# Editing a nanobody against a gamma carbonic anhydrase family protein

The target is a gamma carbonic anhydrase family protein from Desulfitibacter.

Target sequence: MINEFRQSKPDLDHESYIAETGVAIGRVKLGFGSSIWYNAVVRGDINYITIGDHSNVQDNAVLHVGMKHPVEVGDYTSIAHGAVLHGCTIGNYCLVGMNAVVLNGALVGDNCMIGAGTVITQNMVIPVNSLVVGTPGKVVREIKPEELKEIHVFARRYEYLWRKYYSK

Starting nanobody, numbered sequentially along the chain: QVQLVESGGGLVQAGGSLRLSCAASGSTFGIKAMGWYRQAPGKQRELVAAITSDGAINYADSVKGRFTLSRDNAKNTVYLQMNSLKPEDTAVYYCNVWKTTQYWGQGTQVTVSS

Computed backbone of the complex, before any changes:
């Protein structure tokens, strides 16, 4: 479902994908090769949402904004099942784990892995190359080279999947 | 494009203090955070301190209580007051500005002798 909000219509790249039950509303930009999956909600009504190239918003994920806090998601970044992004910035080559929560004003640098169920609190700054776990989230170490490769593979796998099997 | 001018590094004895400054110029509208990272030889670059546009300040655990980050919004300048310096603080300190992408200064050497 792709809906306007106050004369703003989602701008989905012509080589992008939104699932039947995915929702994009208002000031939403979805880049080349990116995807929105089943029951995901990307609602850019009172502020904008940008999602870069080759990124994915997986099943049941929610992206929403605040009046002073848009959402920006970089390239090759996976927002895993049930994750909630509210008014935050996520860099390139990131994996936001299943059911993770990222709150207003949080900044997540490039090459970060956010563990499943992690809560990134308001205005938290996560440096590049970090593994973050817990509630509240804490940087527990640098990301390993093999983990960064996994992040790249996950993003490419989701793009391959919709290009081959889901888009018509 | 954002240009960053760093100053204030140098050589200091353990227990001493230094004050770093970084001025941002160019396309400075929409800056989300400003701060400092450091990199010691053979190590990865790590966050030291950053201030977000909302005024929240994040410090690395290793510097809490010793370093103070402040910002002059009118000049788009951040200052890092480094007190109680230790040999472990020896590194190249890089100014960092977060906008749509990250911008980095050229780095300034801080050396803490015992």
């Amino acid at each position: 479902m792709i809906n306007e909000f106050r004369q703003s219509k989602p701008d989905l790249d012509h080589e992008s994908y939104i699932a039947e039950t995915g929702v994009a509303i208002g000031r939403v930009k979805l880049g080349f090769g990116s995807s929105i999956w089943y029951n995901a909600v990307v609602r850019g009504d009172i502020n904008y949402i940008t999602i870069g190239d080759h990124s994915n918003v997986q099943d049941n994920a929610v992206l929403h904004v605040g009046m002073k806090h848009p959402v920006e998601v970089g390239d090759y970044t996976s927002i895993a099942h049930g994750a909630v992004l509210h008014g935050c910035t996520i860099g390139n080559y990131c994996l936001v784990g299943m059911n993770a929560v990222v709150l207003n004003g949080a900044l997540v640098g490039d090459n970060c892995m956010i563990g499943a169920g992690t809560v990134i609190t308001q205005n938290m700054v996560i440096p590049v190359n970090s593994l973050v776990v817990g509630t509240p989230g804490k940087v527990v170490r640098e990301i390993k080279p093999e983990e960064l490769k996994e992040i790249h593979v996950f993003a490419r796998r989701y793009e391959y999947l919709w290009r081959k099997y889901y888009s018509k | 494009q954002v240009q960053l001018v760093e100053s204030g590094g140098g050589l200091v004895q353990a227990g001493g203090s230094l004050r770093l400054s970084c001025a941002a110029s160019g396309s400075t509208f929409g800056i989300k955070a400003m701060g400092w990272y450091r990199q010691a030889p053979g190590k990865q670059r790590e966050l030291v301190a950053a201030i977000t546009s909302d005024g929240a300040i994040n410090y690395a655990d290793s510097v809490k209580g010793r370093f103070t980050l402040s910002r002059d919004n009118a000049k788009n300048t951040v200052y890092l007051q480094m007190n109680s310096l230790k040999p472990e603080d020896t590194a190249v300190y890089y100014c960092n500005v977060w906008k749509t992408t990250q911008y980095w200064g050229q780095g300034t050497q801080v050396t803490v002798s015992s």

All structures and binding effects here are computer predictions, not measurements.

## Design 1

Problem: The starting nanobody is the first reference. Its CDR1 residue A33 just grazes target L107. Does A to V at position 33 weaken or strengthen its grip?

Solution: It weakens the predicted grip, and the complex cannot be modelled with confidence. Branched valine may need more room than this site offers.

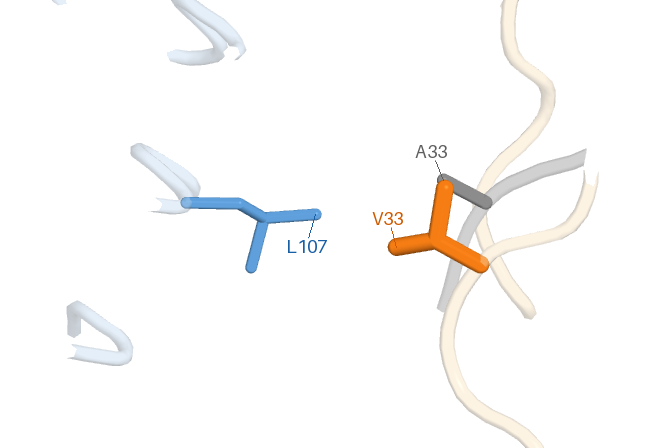
A to V at position 33 beside target L107, with the old side chain gray, the new one orange and target residues blue. Throughout, dashed lines are the polar contacts of just the one model drawn; the text follows the consensus of the predictions, so the two can differ.

## Design 2

Problem: In CDR1, K32 forms a salt bridge with target E72, hydrogen-bonds to T89 and rests against L107. With K to Y at position 32, is the binder stronger or weaker than the reference?

Solution: Much weaker, the prediction says, with no reliable pose. Tyrosine has no positive charge to pair with E72, and its rigid ring may fit poorly where flexible lysine lay.

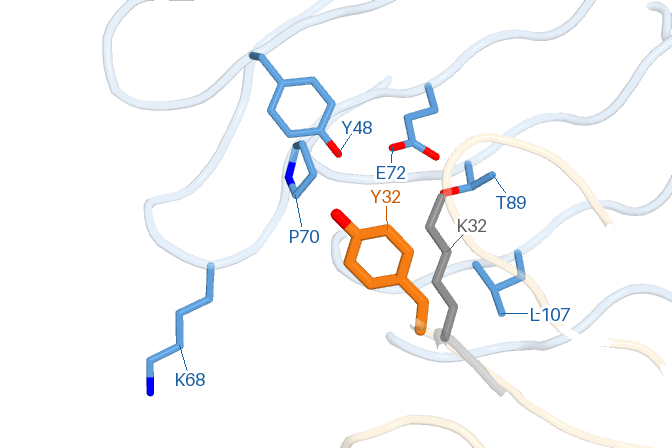
K to Y at position 32, with target residues including E72, T89 and L107.

## Design 3

Problem: In CDR3, W98 lies against target L107, V108 and G109. True or false: W to V at position 98 would cost some binding.

Solution: True, predicted binding is lost, and the binder's placement becomes uncertain. Valine probably gives up the ring's broad contact while offering nothing in exchange.

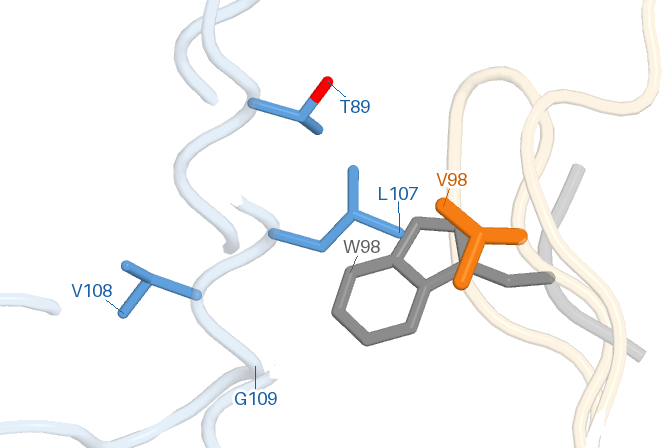
W to V at position 98, with target T89, L107, V108 and G109.

## Design 4

Problem: In CDR2, N58 hydrogen-bonds to the target backbone at N123 and V125 and leans on V125. What does N to E at position 58 do to binding?

Solution: It weakens predicted binding and leaves no dependable pose. Unlike an amide, charged glutamate cannot donate a hydrogen bond, so it may be a poor partner for this backbone.

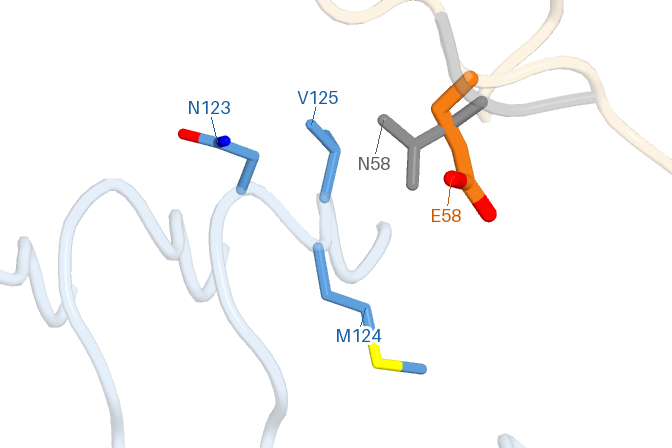
N to E at position 58, with target N123, M124 and V125.

## Design 5

Problem: In CDR2, D54 hydrogen-bonds to target H69. Does D to Q at position 54 loosen or tighten the grip?

Solution: It loosens the modelled grip, and no trustworthy complex emerges. Longer, neutral glutamine may not suit the spot aspartate holds in this pose.

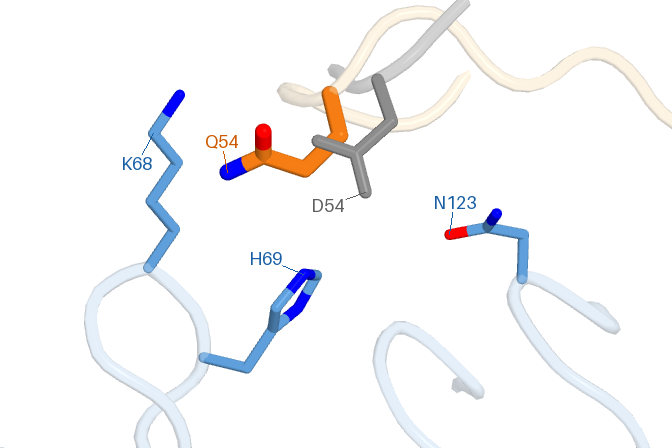
D to Q at position 54, with target K68, H69 and N123.

## Design 6

Problem: In CDR2, T52 only brushes target N123 and V125. Which better describes T to L at position 52: a stronger binder than the reference, or a weaker one?

Solution: A weaker one by prediction, with its pose unresolved. Leucine adds bulk and removes a hydroxyl, and either could disturb the loop.

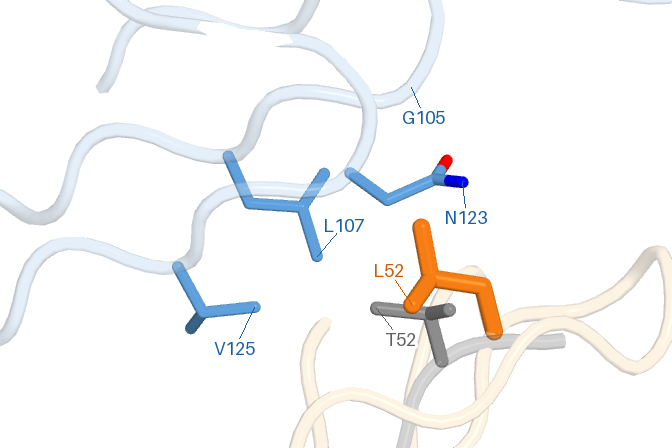
T to L at position 52, with target G105, L107, N123 and V125.

## Design 7

Problem: Binder T52 lightly touches target N123 and V125, while Q102 in CDR3 skims target V128. True or false: T to I at position 52 with Q to P at position 102 would cost some binding.

Solution: True, computed binding drops, and the model finds no convincing pose. Isoleucine lacks the hydroxyl and proline constrains the backbone, but their effects cannot be separated here.

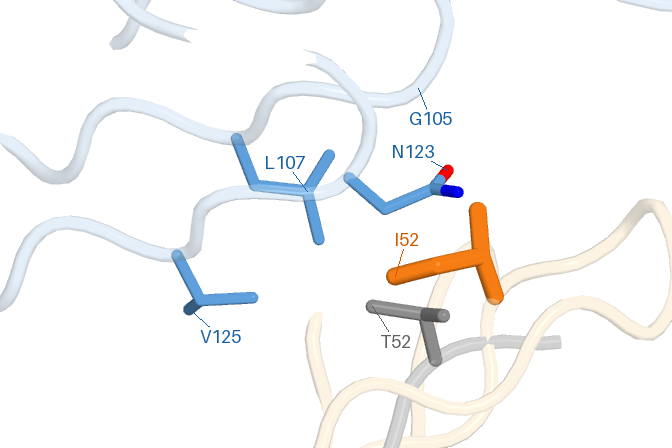
T to I at position 52, with target G105, L107, N123 and V125.

## Design 8

Problem: Binder K32 pairs with target E72 and also contacts T89 and L107. What does K to L at position 32 do to binding?

Solution: It weakens predicted binding, with no secure placement. Leucine could suit L107 but cannot make the polar contacts. Taken with the tyrosine result, this suggests that lysine's charged tip matters.

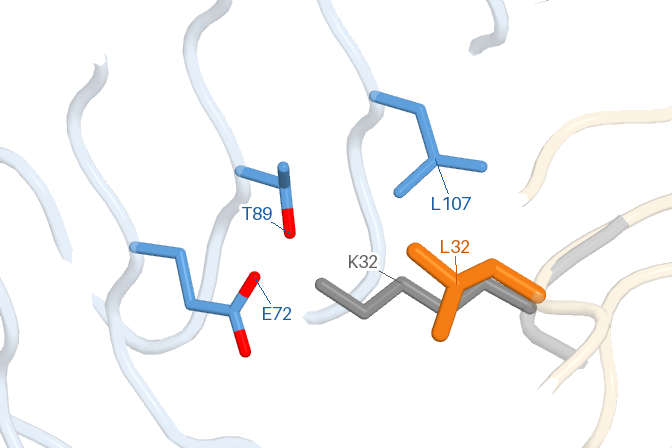
K to L at position 32, with target E72, T89 and L107.

## Design 9

Problem: Binder T52 makes only glancing contact with target N123 and V125. Does T to S at position 52 weaken or strengthen the grip?

Solution: It weakens the expected grip, and the pose is uncertain. Serine keeps the hydroxyl but loses a methyl group. Since larger leucine also fares worse, threonine's exact shape may matter, though its faint contacts do not show why.

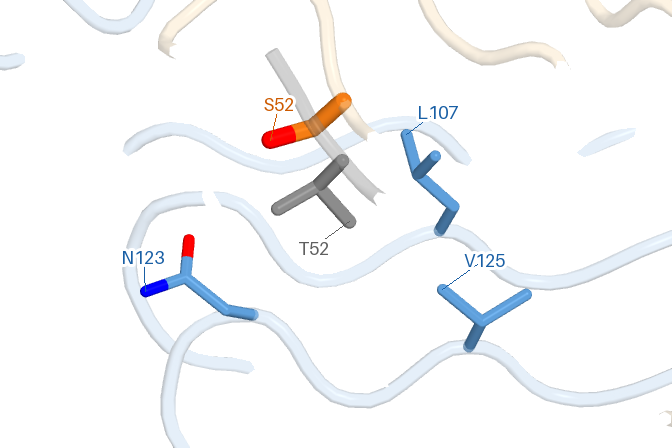
T to S at position 52, with target L107, N123 and V125.

## Design 10

Problem: In CDR3, T101 has no lasting contact with the target. Does T to R at position 101 make a stronger binder than the reference, or a weaker one?

Solution: A stronger one in the prediction, and it becomes the reference. R101 has no lasting contact either, although binder D54 now rests against target N123. The contacts offer no direct explanation for the gain.

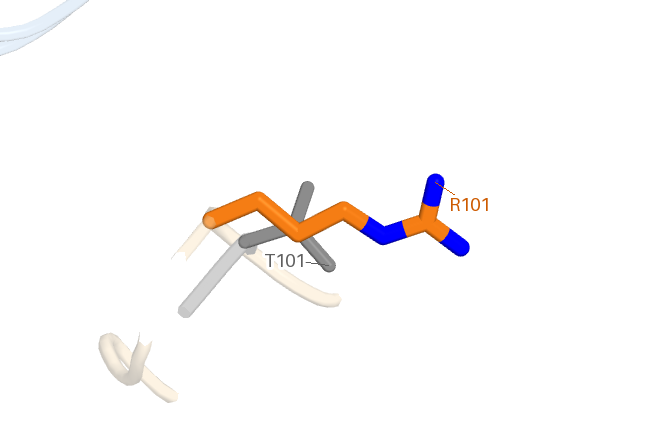
T to R at position 101, with no target residue near enough to draw.

## Design 11

Problem: In the reference, now carrying R101, binder A33 still grazes target L107. True or false: A to V at position 33 would cost binding in this setting.

Solution: True, the predicted loss is large, with no reliable pose. A setback in both backgrounds supports the idea that space here is tight.

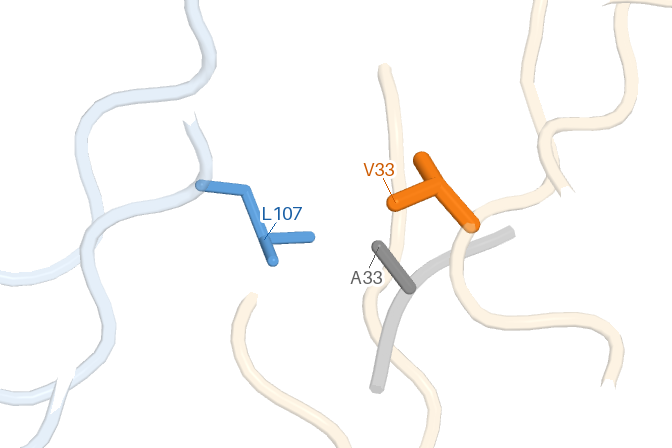
A to V at position 33, beside target L107.

## Design 12

Problem: Binder W98 now lies against target T89, L107, V108 and G109. What does W to Q at position 98 do to binding?

Solution: It greatly strengthens predicted binding, and this design becomes the reference. Q98 hydrogen-bonds to the backbone of target V108. Binder Y37 gains packing and a backbone hydrogen bond at target V128, and binder T100 bonds to target E72. Meanwhile, binder A50 loses contact with target V125, and D54 with H69 and N123.

The binder seems to settle differently, with CDR3 more engaged. Glutamine probably succeeds through its amide, which can bond to exposed backbone as valine's side chain cannot.

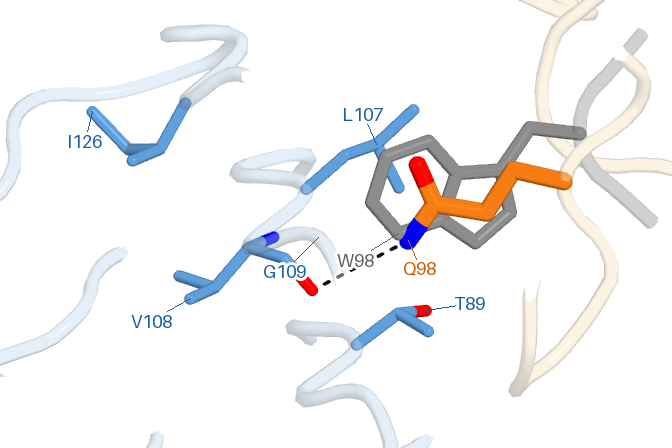
W to Q at position 98, with target T89, L107, V108, G109 and I126.

## Design 13

Problem: Binder A33 remains in marginal contact with target L107. Does A to Y at position 33 loosen or tighten the grip?

Solution: It loosens the modelled grip sharply, leaving no credible pose. A site that seems too cramped for valine is unlikely to admit an aromatic ring.

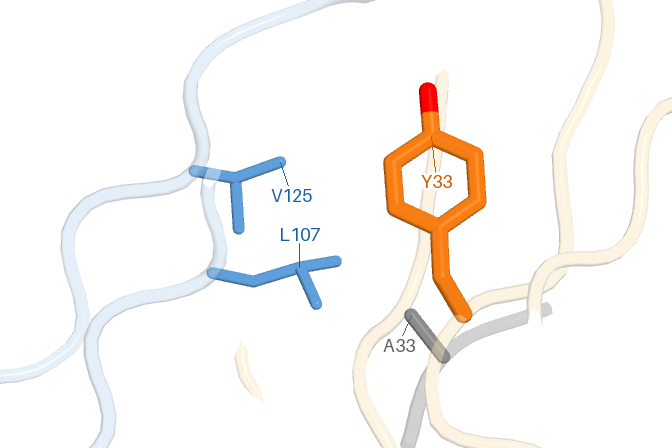
A to Y at position 33, with target L107 and V125.

## Design 14

Problem: Binder N58 now only rests on target V125, and R101 brushes target N92 and D110. With N to Q at position 58 and R to T at position 101, is the binder stronger or weaker than the reference?

Solution: Stronger by prediction, and both edits enter the reference. Q58 keeps the packing and hydrogen-bonds to the backbone of V125, perhaps helped by its longer reach. The restored T101 hydrogen-bonds to N92 and D110, contacts it lacked at the start, probably because CDR3 now sits differently. Neither edit can be credited alone.

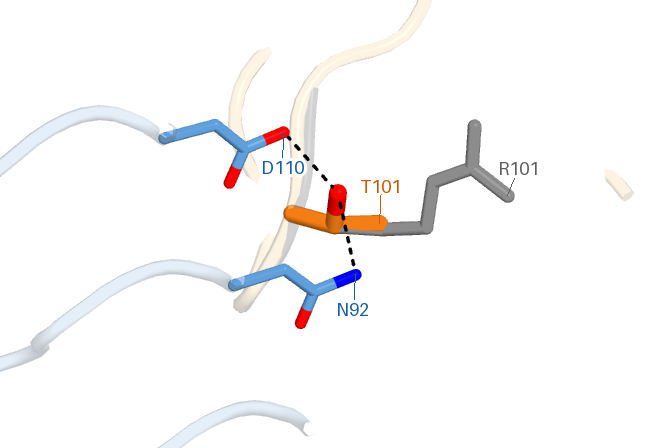
R to T at position 101, with target N92 and D110.

## Design 15

Problem: Binder T101 hydrogen-bonds to target N92 and D110. True or false: T to I at position 101 would cost some binding.

Solution: True, predicted binding falls steeply. I101 rests against N92, but both hydrogen bonds disappear. Isoleucine is branched like threonine, so the missing hydroxyl is the likely cause.

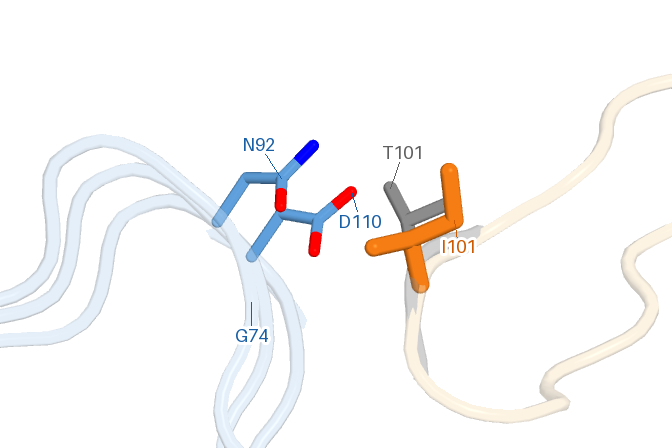
T to I at position 101, with target G74, N92 and D110.

## What this target wants

The best overall is design 14, with a confidently modelled interface and far stronger predicted binding than the start. Its net edits are N to Q at position 58 and W to Q at position 98.

Final sequence: QVQLVESGGGLVQAGGSLRLSCAASGSTFGIKAMGWYRQAPGKQRELVAAITSDGAIQYADSVKGRFTLSRDNAKNTVYLQMNSLKPEDTAVYYCNVQKTTQYWGQGTQVTVSS

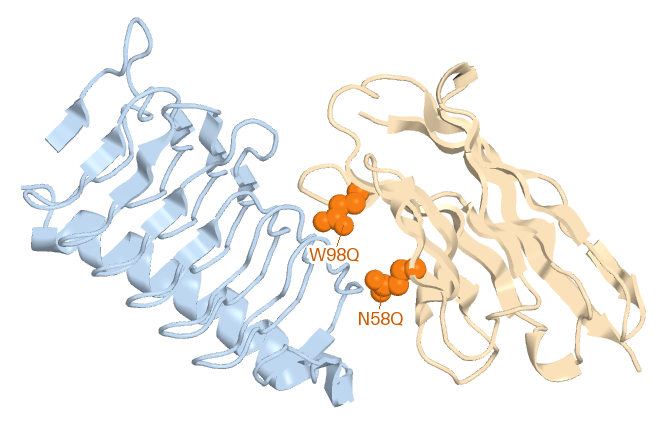
The final complex, with the target pale blue, the binder pale orange and side chains that differ from the start as orange spheres.

The predictions favor polar side chains that reach specific partners. Binder K32 supplies a positive charge for target E72. The amides of Q98 and Q58 bond to the target backbone at V108 and V125, with firmer evidence for Q98, which is tested alone. Small hydroxyl-bearing residues suit positions 100 and 101, facing target E72 and the N92 and D110 pair respectively, while the backbone of Q102 also bonds to D110.

The framework adds packing: binder Y37, L47 and W104 cover target P127 and V128, and Q44 meets E142.

The predictions also favor keeping A33 small and T52 unchanged, despite their faint contacts. They argue against uncharged replacements at 32, glutamate at 58, valine at 98, isoleucine at 101 and, at least in the starting pose, glutamine at 54.